Editing a nanobody against Arthrobacter acylphosphatase

The target is an acylphosphatase from Arthrobacter, a small enzyme of a family that hydrolyzes acyl phosphates. The site is made mostly of two loops rich in small and nonpolar residues, with an arginine from a helix and a glutamate from a strand alongside.

Target sequence: MNSPQSPSGSARDQIRVTARVSGLVQGVGFRYRVMRQALKLGLTGTVINQADGSVAITAEGLPSALDGLMEWVRSPSAPGAVENVEERHSPATGEFNGFDAG

The binder is a nanobody (VHH) with this starting sequence: EVQLLESGGGEVQPGGSLRLSCAASGFTISDYYMSWYRQAPGKQREWVSIINTGGSTFYAESVKGRFTISRDNAKNTLYLQMSSLRAEDTAVYYCARVDLDGGSAADPDFAEYWGQGTLVTVKP

Predicted structure:
């Protein structure tokens, strides 16, 4: 009799945050600081400058680690001057091997 | 030698307007991030507004829509046009040259040079 489920990965509780950060967030070291925070929190994904001056963050990992990243992004400690953060949550795809600044 | 000299402060009634000026010497203001900060009595210096080298402008939430930062590159002068002034805007206003490589505009420690300040008083 086979087992009804035998999960082989540890990523079943992981989610994805997709965020768009606007304000003075390009040319101020923002992507580098996001990458460092994300790596410290064990997250994977990307942080990429957008043509309209915003920064796009796609991050995957545990919900608590993602909450930590997004709290920091909204905090007064974030580089530059963040004016708005739009974010969505979705299931993680597992497609990232690390965290890269694009 | 880098110098920043603010002027234009004064006393105004609520809802009034003032224009602050900051004359810069020793450098070209369009080559640097330039910012306004303010300090109310007994409080820490807080960020108000910044203009980047490309001329894009950004504001603290408390002043957005009421204050406008600008510059005149030919006069090497930074401006802050203040309107709809409130009692809580009473402060000494400072012009600053800022380097934000990895730092927050909200942190005055990233300002390299400061002016002497100009007092704005909004009567209650």

All structures and binding effects described here are computed, and none has been measured. Residues are numbered sequentially along each chain, not by an antibody scheme.

One target loop includes Gly23, Leu24, Gly27 and Val28, and the other runs from Pro76 to Ala81. In the starting design, the nanobody's three variable loops (CDR1, CDR2 and CDR3) all touch the first, while CDR3 and framework Trp47 meet the second. Each variant is compared with the reference, the best design so far, beginning with the starting sequence.

What happens when F58S in CDR2 is combined with G102N in CDR3?

Prediction: The variant ranks lower. In the reference, binder Phe58 rests against target Gly23 and Leu24, and the backbone of binder Gly102 hydrogen-bonds to the target's Val28 backbone and to its Arg33. The variant has no reliable modelled pose, and this comparison cannot divide the blame between the edits.

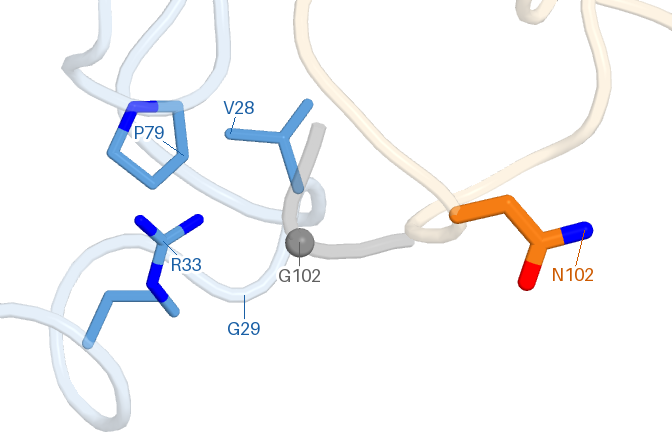
G102N laid onto the earlier design's pose, with the old side chain in gray, the new one in orange and target Val28, Gly29, Arg33 and Pro79 in blue. Only one of the repeated predictions is pictured each time, with dashes for its possible hydrogen bonds; the text follows the consensus of the predictions, so the two can differ.

How does G103E, which puts an acidic side chain into CDR3, fare?

Prediction: Computed binding goes down. Binder Gly103 makes a backbone-to-backbone hydrogen bond with target Gly80, and with glutamate the nanobody's placement becomes uncertain. Added bulk, charge or the loss of glycine's backbone freedom could each be responsible.

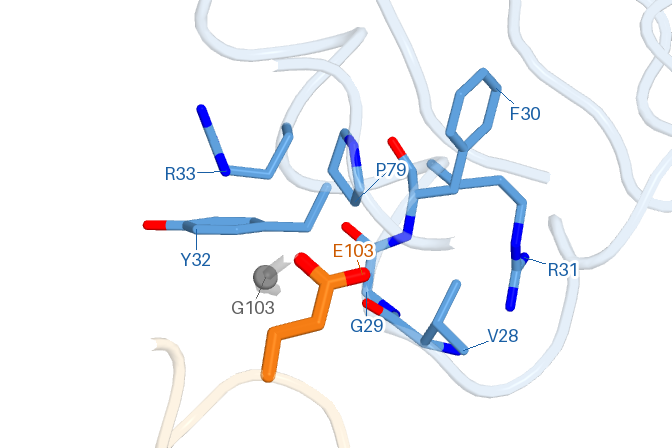
G103E laid onto the earlier design's pose, near target Val28 through Arg33 and Pro79.

What does Y33F, the removal of a hydroxyl group in CDR1, do?

Prediction: The variant ranks higher and becomes the reference. Binder Tyr33 lies against target Leu24 and Val28 and hydrogen-bonds to the backbone of target Gly27. Phenylalanine gives up that bond and keeps the nonpolar contacts. A hydroxyl must shed water to enter an interface, and this one's hydrogen bond may not repay the cost.

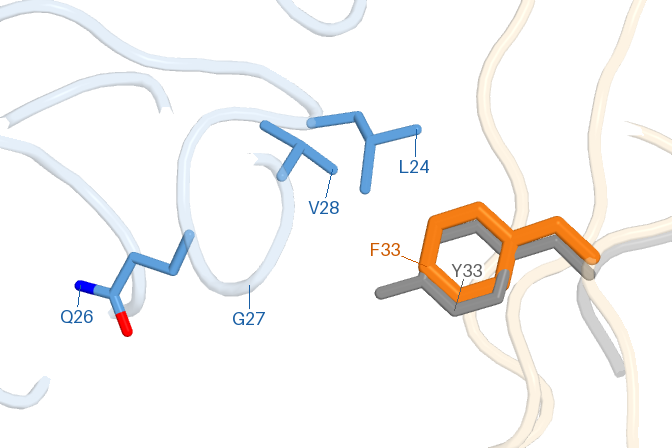
Y33F beside target Leu24, Gln26, Gly27 and Val28.

What follows from A105H in CDR3?

Prediction: Predicted binding is much weaker. Binder Ala105 shares a backbone hydrogen bond with target Gly80, whereas the histidine variant cannot be placed with confidence. A polar ring may fit poorly where the two backbones come so close.

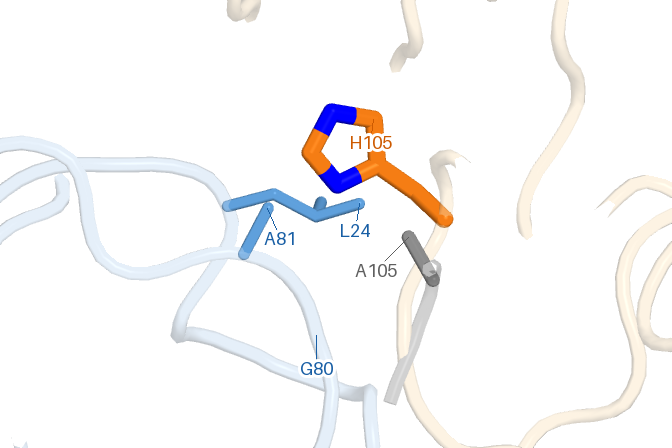
A105H with target Leu24, Gly80 and Ala81.

And A106D, one position further along?

Prediction: The edit is predicted to destabilize the complex greatly. Binder Ala106 only grazes target Pro76 and Gly80, and aspartate leaves no dependable pose to inspect. Neither of those target residues offers a positive charge, so a carboxylate may lose water there without compensation.

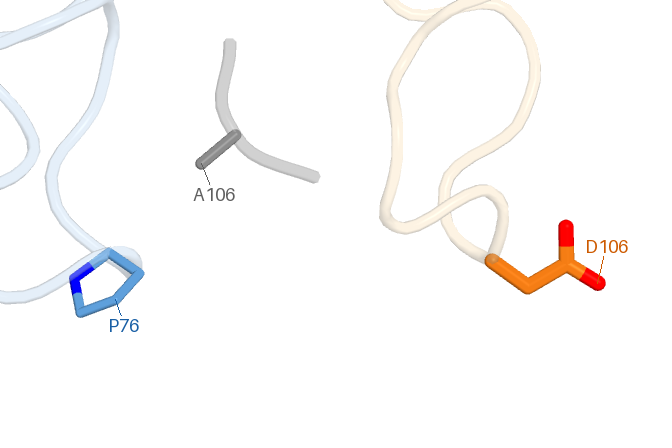
A106D laid onto the earlier design's pose, next to target Pro76.

What does F58S do on its own?

Prediction: It ranks far lower. Serine removes the binder ring that covers target Gly23 and Leu24, and no convincing arrangement of the complex emerges. This time the loss belongs to position 58 alone, suggesting that a small polar group is a poor replacement for a broad nonpolar face.

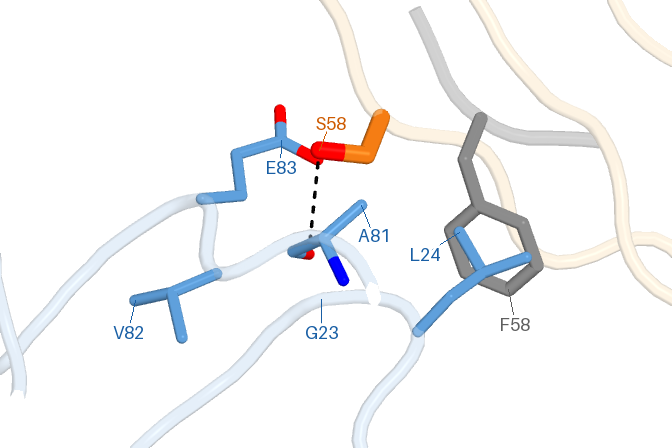
F58S with target Gly23, Leu24, Ala81, Val82 and Glu83.

How do Y32H in CDR1 and V98I in CDR3 perform together?

Prediction: Computed binding is about the same, and neither edit is kept. These binder positions make no lasting contact with the target before or after, which is consistent with the lack of effect.

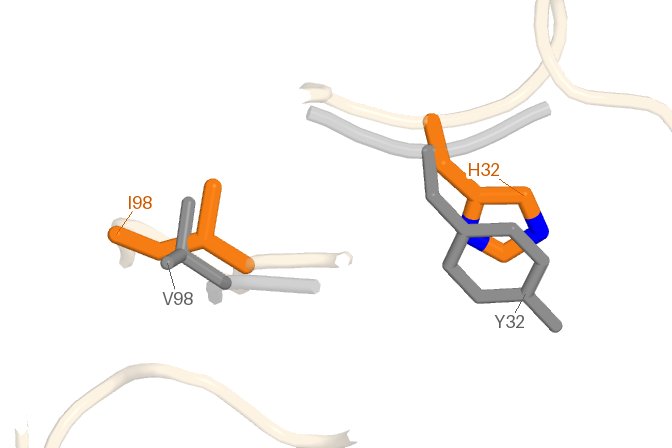
Y32H and V98I, with no target residue near enough to be drawn.

What comes of A105V, a branched side chain in CDR3?

Prediction: The variant is predicted to bind more tightly, and A105V joins Y33F in the reference. Binder Val105 keeps alanine's backbone hydrogen bond to target Gly80 and adds close contact with target Gly80 and Ala81. Given the histidine result, the likely reading is that this spot suits a compact nonpolar group a little larger than alanine.

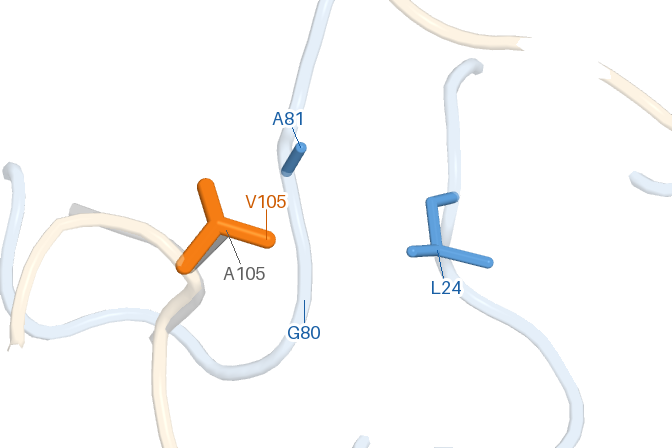
A105V with target Leu24, Gly80 and Ala81.

How does the complex respond to L100K in CDR3?

Prediction: Computed binding goes down sharply. Binder Leu100 sits against target Val28, while lysine merely brushes target Gly27. Binder Phe33 gains contact with that same glycine, but the variant still loses. Trading a branched hydrocarbon for a flexible, charged chain probably leaves the target's valine poorly covered.

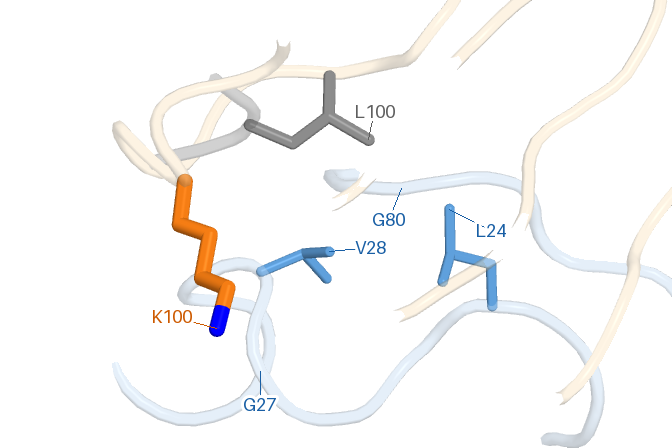
L100K among target Leu24, Gly27, Val28 and Gly80.

What about D101N and A106Y together, both in CDR3?

Prediction: The pair is predicted to stabilize the complex, and both edits enter the reference. Binder residue 101 loses its charge but only skims target Val28 in either form. Binder Tyr106 settles against target Pro76, which alanine hardly reaches. Aromatic rings often pair well with proline, making this a plausible source of the gain, though neither edit is tested alone.

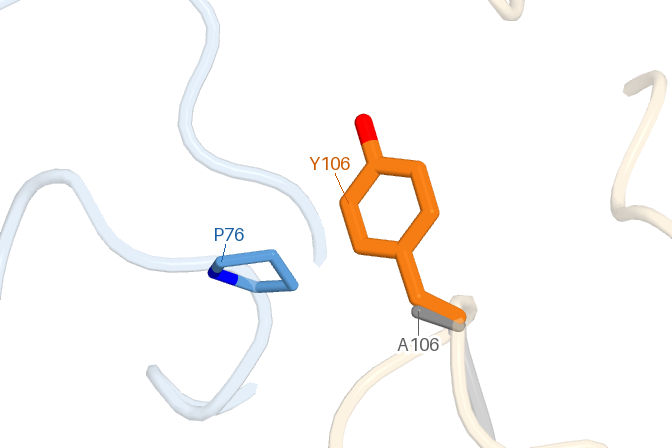
A106Y next to target Pro76.

How does F58S fare in this updated reference?

Prediction: Again it ranks far lower. Binder Phe58 still lies over target Gly23 and Leu24 in the reference, and the serine variant again lacks a trustworthy pose. The CDR3 edits evidently do not make the ring dispensable.

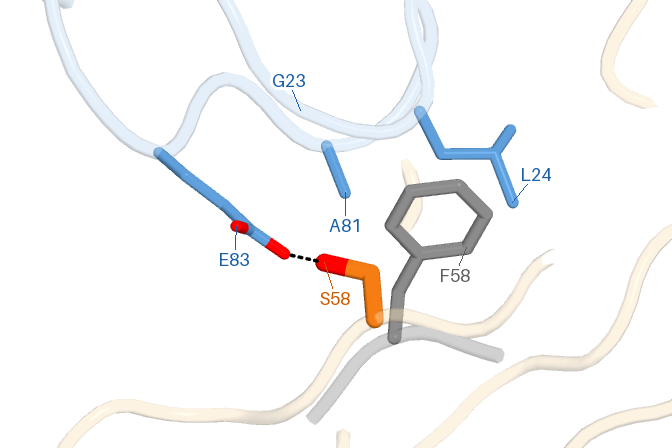
F58S with target Gly23, Leu24, Ala81 and Glu83.

What is the effect of D31E in CDR1?

Prediction: The ranking is essentially unchanged, so the reference keeps Asp31. The edit preserves the charge and lengthens the side chain by one carbon, and neither version engages the target consistently.

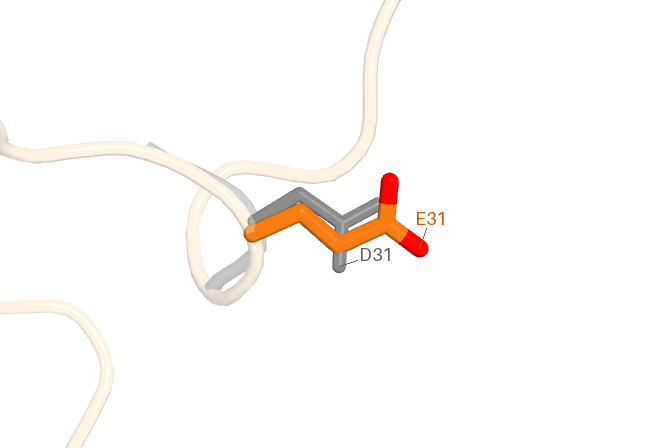
D31E, with no target residue near enough to be drawn.

What happens when G103F places an aromatic ring in CDR3?

Prediction: The variant is predicted to bind more weakly. Binder Phe103 retains glycine's backbone hydrogen bond to target Gly80, so the contacts do not explain the loss. One possibility is that the loop takes a shape that glycine adopts more easily.

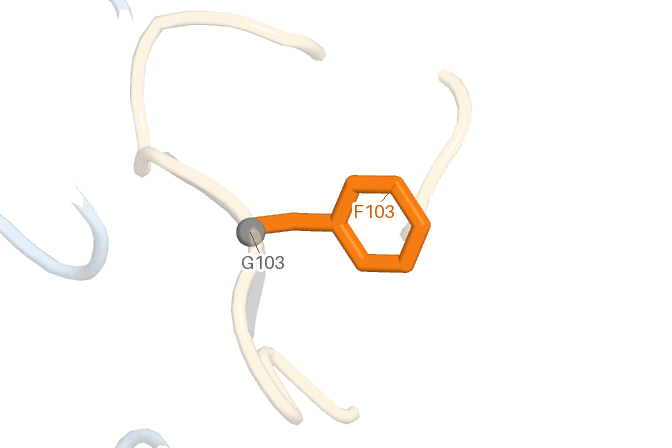
G103F, shown without target residues because none is close enough.

How does N52Q in CDR2 combine with G103I in CDR3?

Prediction: Predicted binding is far weaker. In the reference, binder Asn52 lightly touches target Leu24 and binder Gly103 bonds to the backbone of target Gly80. The variant's pose is too uncertain to read. Trouble from isoleucine would agree with the glutamate and phenylalanine results at 103, but the longer glutamine at 52 may also contribute.

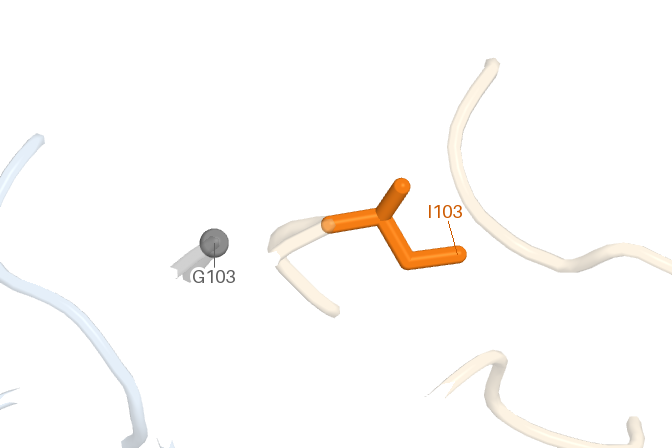
G103I laid onto the earlier design's pose, with no target residue near enough to be drawn.

What does F58V, a smaller but still nonpolar side chain in CDR2, do?

Prediction: Computed binding goes down by a large margin. Binder Val58 keeps phenylalanine's contacts with target Gly23 and Leu24 and adds target Ala81 and Glu83, while binder Asn52 comes to rest on target Leu24. These contacts do not account for the result. Since serine also fares badly, the size or flat shape of the ring may matter more than how many neighbors a residue touches.

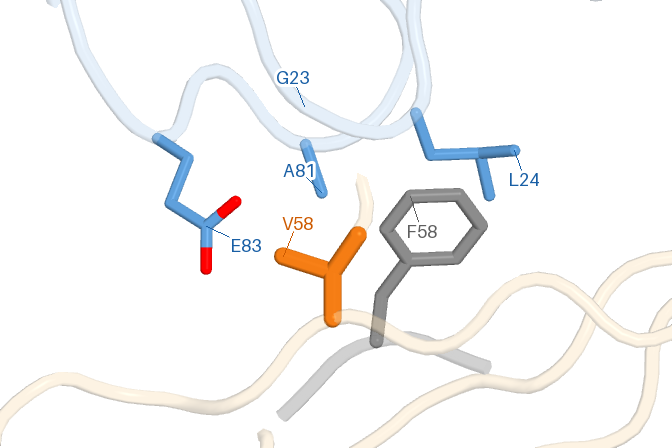
F58V with target Gly23, Leu24, Ala81 and Glu83.

Where does F33N in CDR1 leave the design?

Prediction: It ranks lower. Binder Phe33 leans on target Leu24 and Val28, whereas asparagine holds no persistent contact with the target. The amide seems too short and too polar for these hydrocarbon side chains.

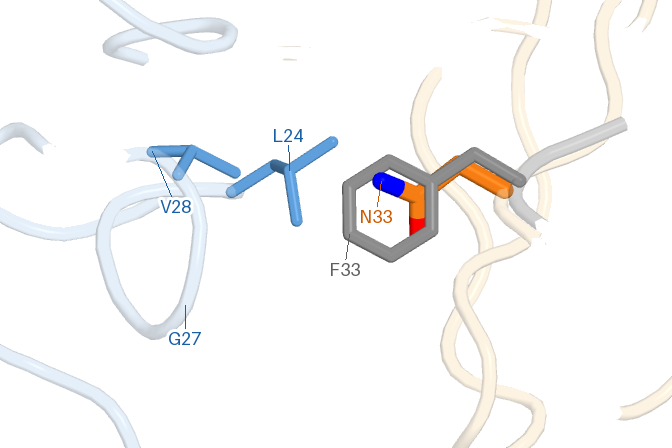
F33N with target Leu24, Gly27 and Val28.

What results from V105R in CDR3?

Prediction: The edit is predicted to destabilize the complex severely. Binder Val105 fits against target Gly80 and Ala81 and hydrogen-bonds to that glycine's backbone, but with arginine no clear pose is found. As with histidine, a large polar side chain appears ill suited to this close approach.

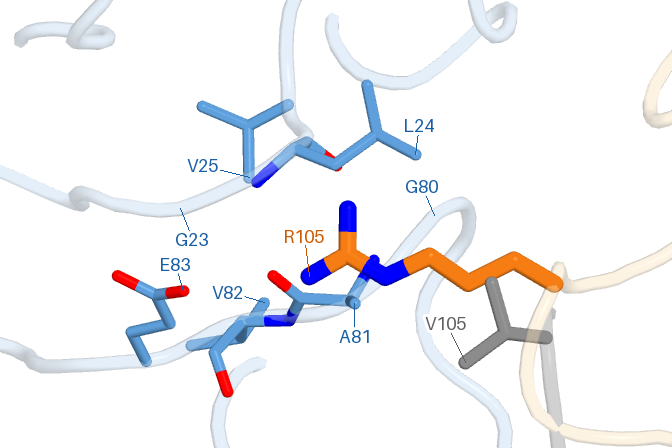
V105R laid onto the earlier design's pose, near target Gly23 to Val25 and Gly80 to Glu83.

What does F33A, which trims a CDR1 side chain to a methyl group, do?

Prediction: The variant is predicted to bind much more weakly. The binder loses the ring that spans target Leu24 and Val28 and can no longer be positioned reliably. Alanine is nonpolar but presumably cannot reach far enough to cover them.

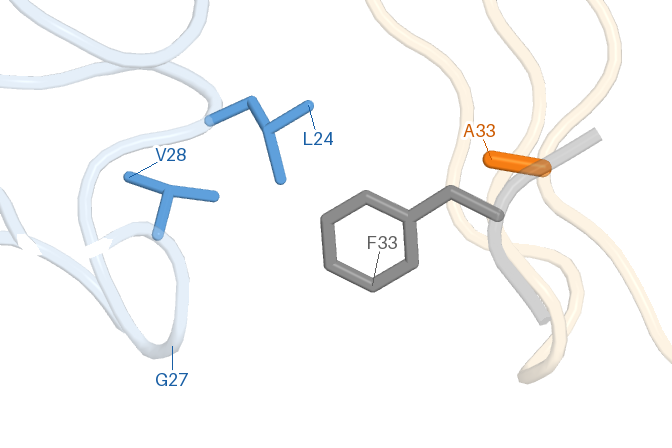
F33A with target Leu24, Gly27 and Val28.

The best design overall carries Y33F, D101N, A105V and A106Y. It ranks far higher than the starting design, and its interface is predicted with moderate confidence.

Final sequence: EVQLLESGGGEVQPGGSLRLSCAASGFTISDYFMSWYRQAPGKQREWVSIINTGGSTFYAESVKGRFTISRDNAKNTLYLQMSSLRAEDTAVYYCARVDLNGGSVYDPDFAEYWGQGTLVTVKP

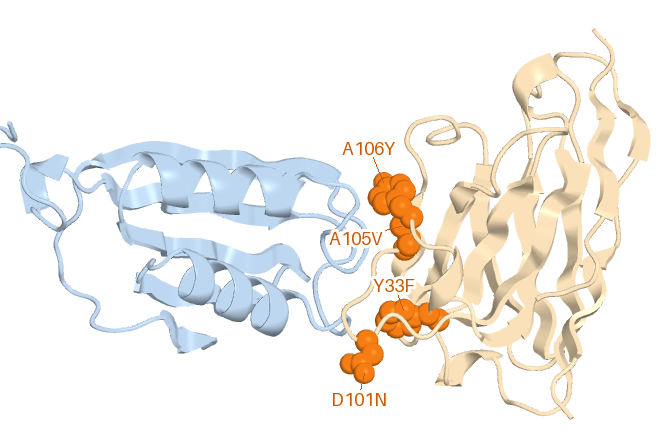
The whole final complex, with the target in pale blue, the binder in pale orange and side chains that differ from the start as orange spheres.

For this target, the predictions favor nonpolar cover over the first loop. Binder Phe33 spans target Leu24 and Val28 and is preferred to tyrosine, asparagine and alanine. Binder Phe58 covers target Gly23 and Leu24 and is strongly preferred to serine and valine, while binder Leu100 suits target Val28 far better than lysine does. The binder's Ile50 and Trp47 also touch target Leu24 and Ala81, respectively, though no variant tests them.

Elsewhere, the modelled interface relies on CDR3 hydrogen bonds, largely between backbones. Binder Gly102 bonds to target Val28 and Arg33, binder Ser104 to target Pro76, and binder Gly103 and Val105 to target Gly80. Here the predictions favor glycine at 103, a compact nonpolar valine at 105 against target Gly80 and Ala81, and tyrosine at 106 against target Pro76, this last supported only in combination with D101N.

The edits to avoid, by these predictions, are those that remove the binder's rings at 33 or 58, replace its Gly103, put a large polar group at 105, or introduce a charge such as lysine at 100 or aspartate at 106. The edits tried at binder positions 31, 32 and 98, which make no stable contact with the target, change computed binding very little.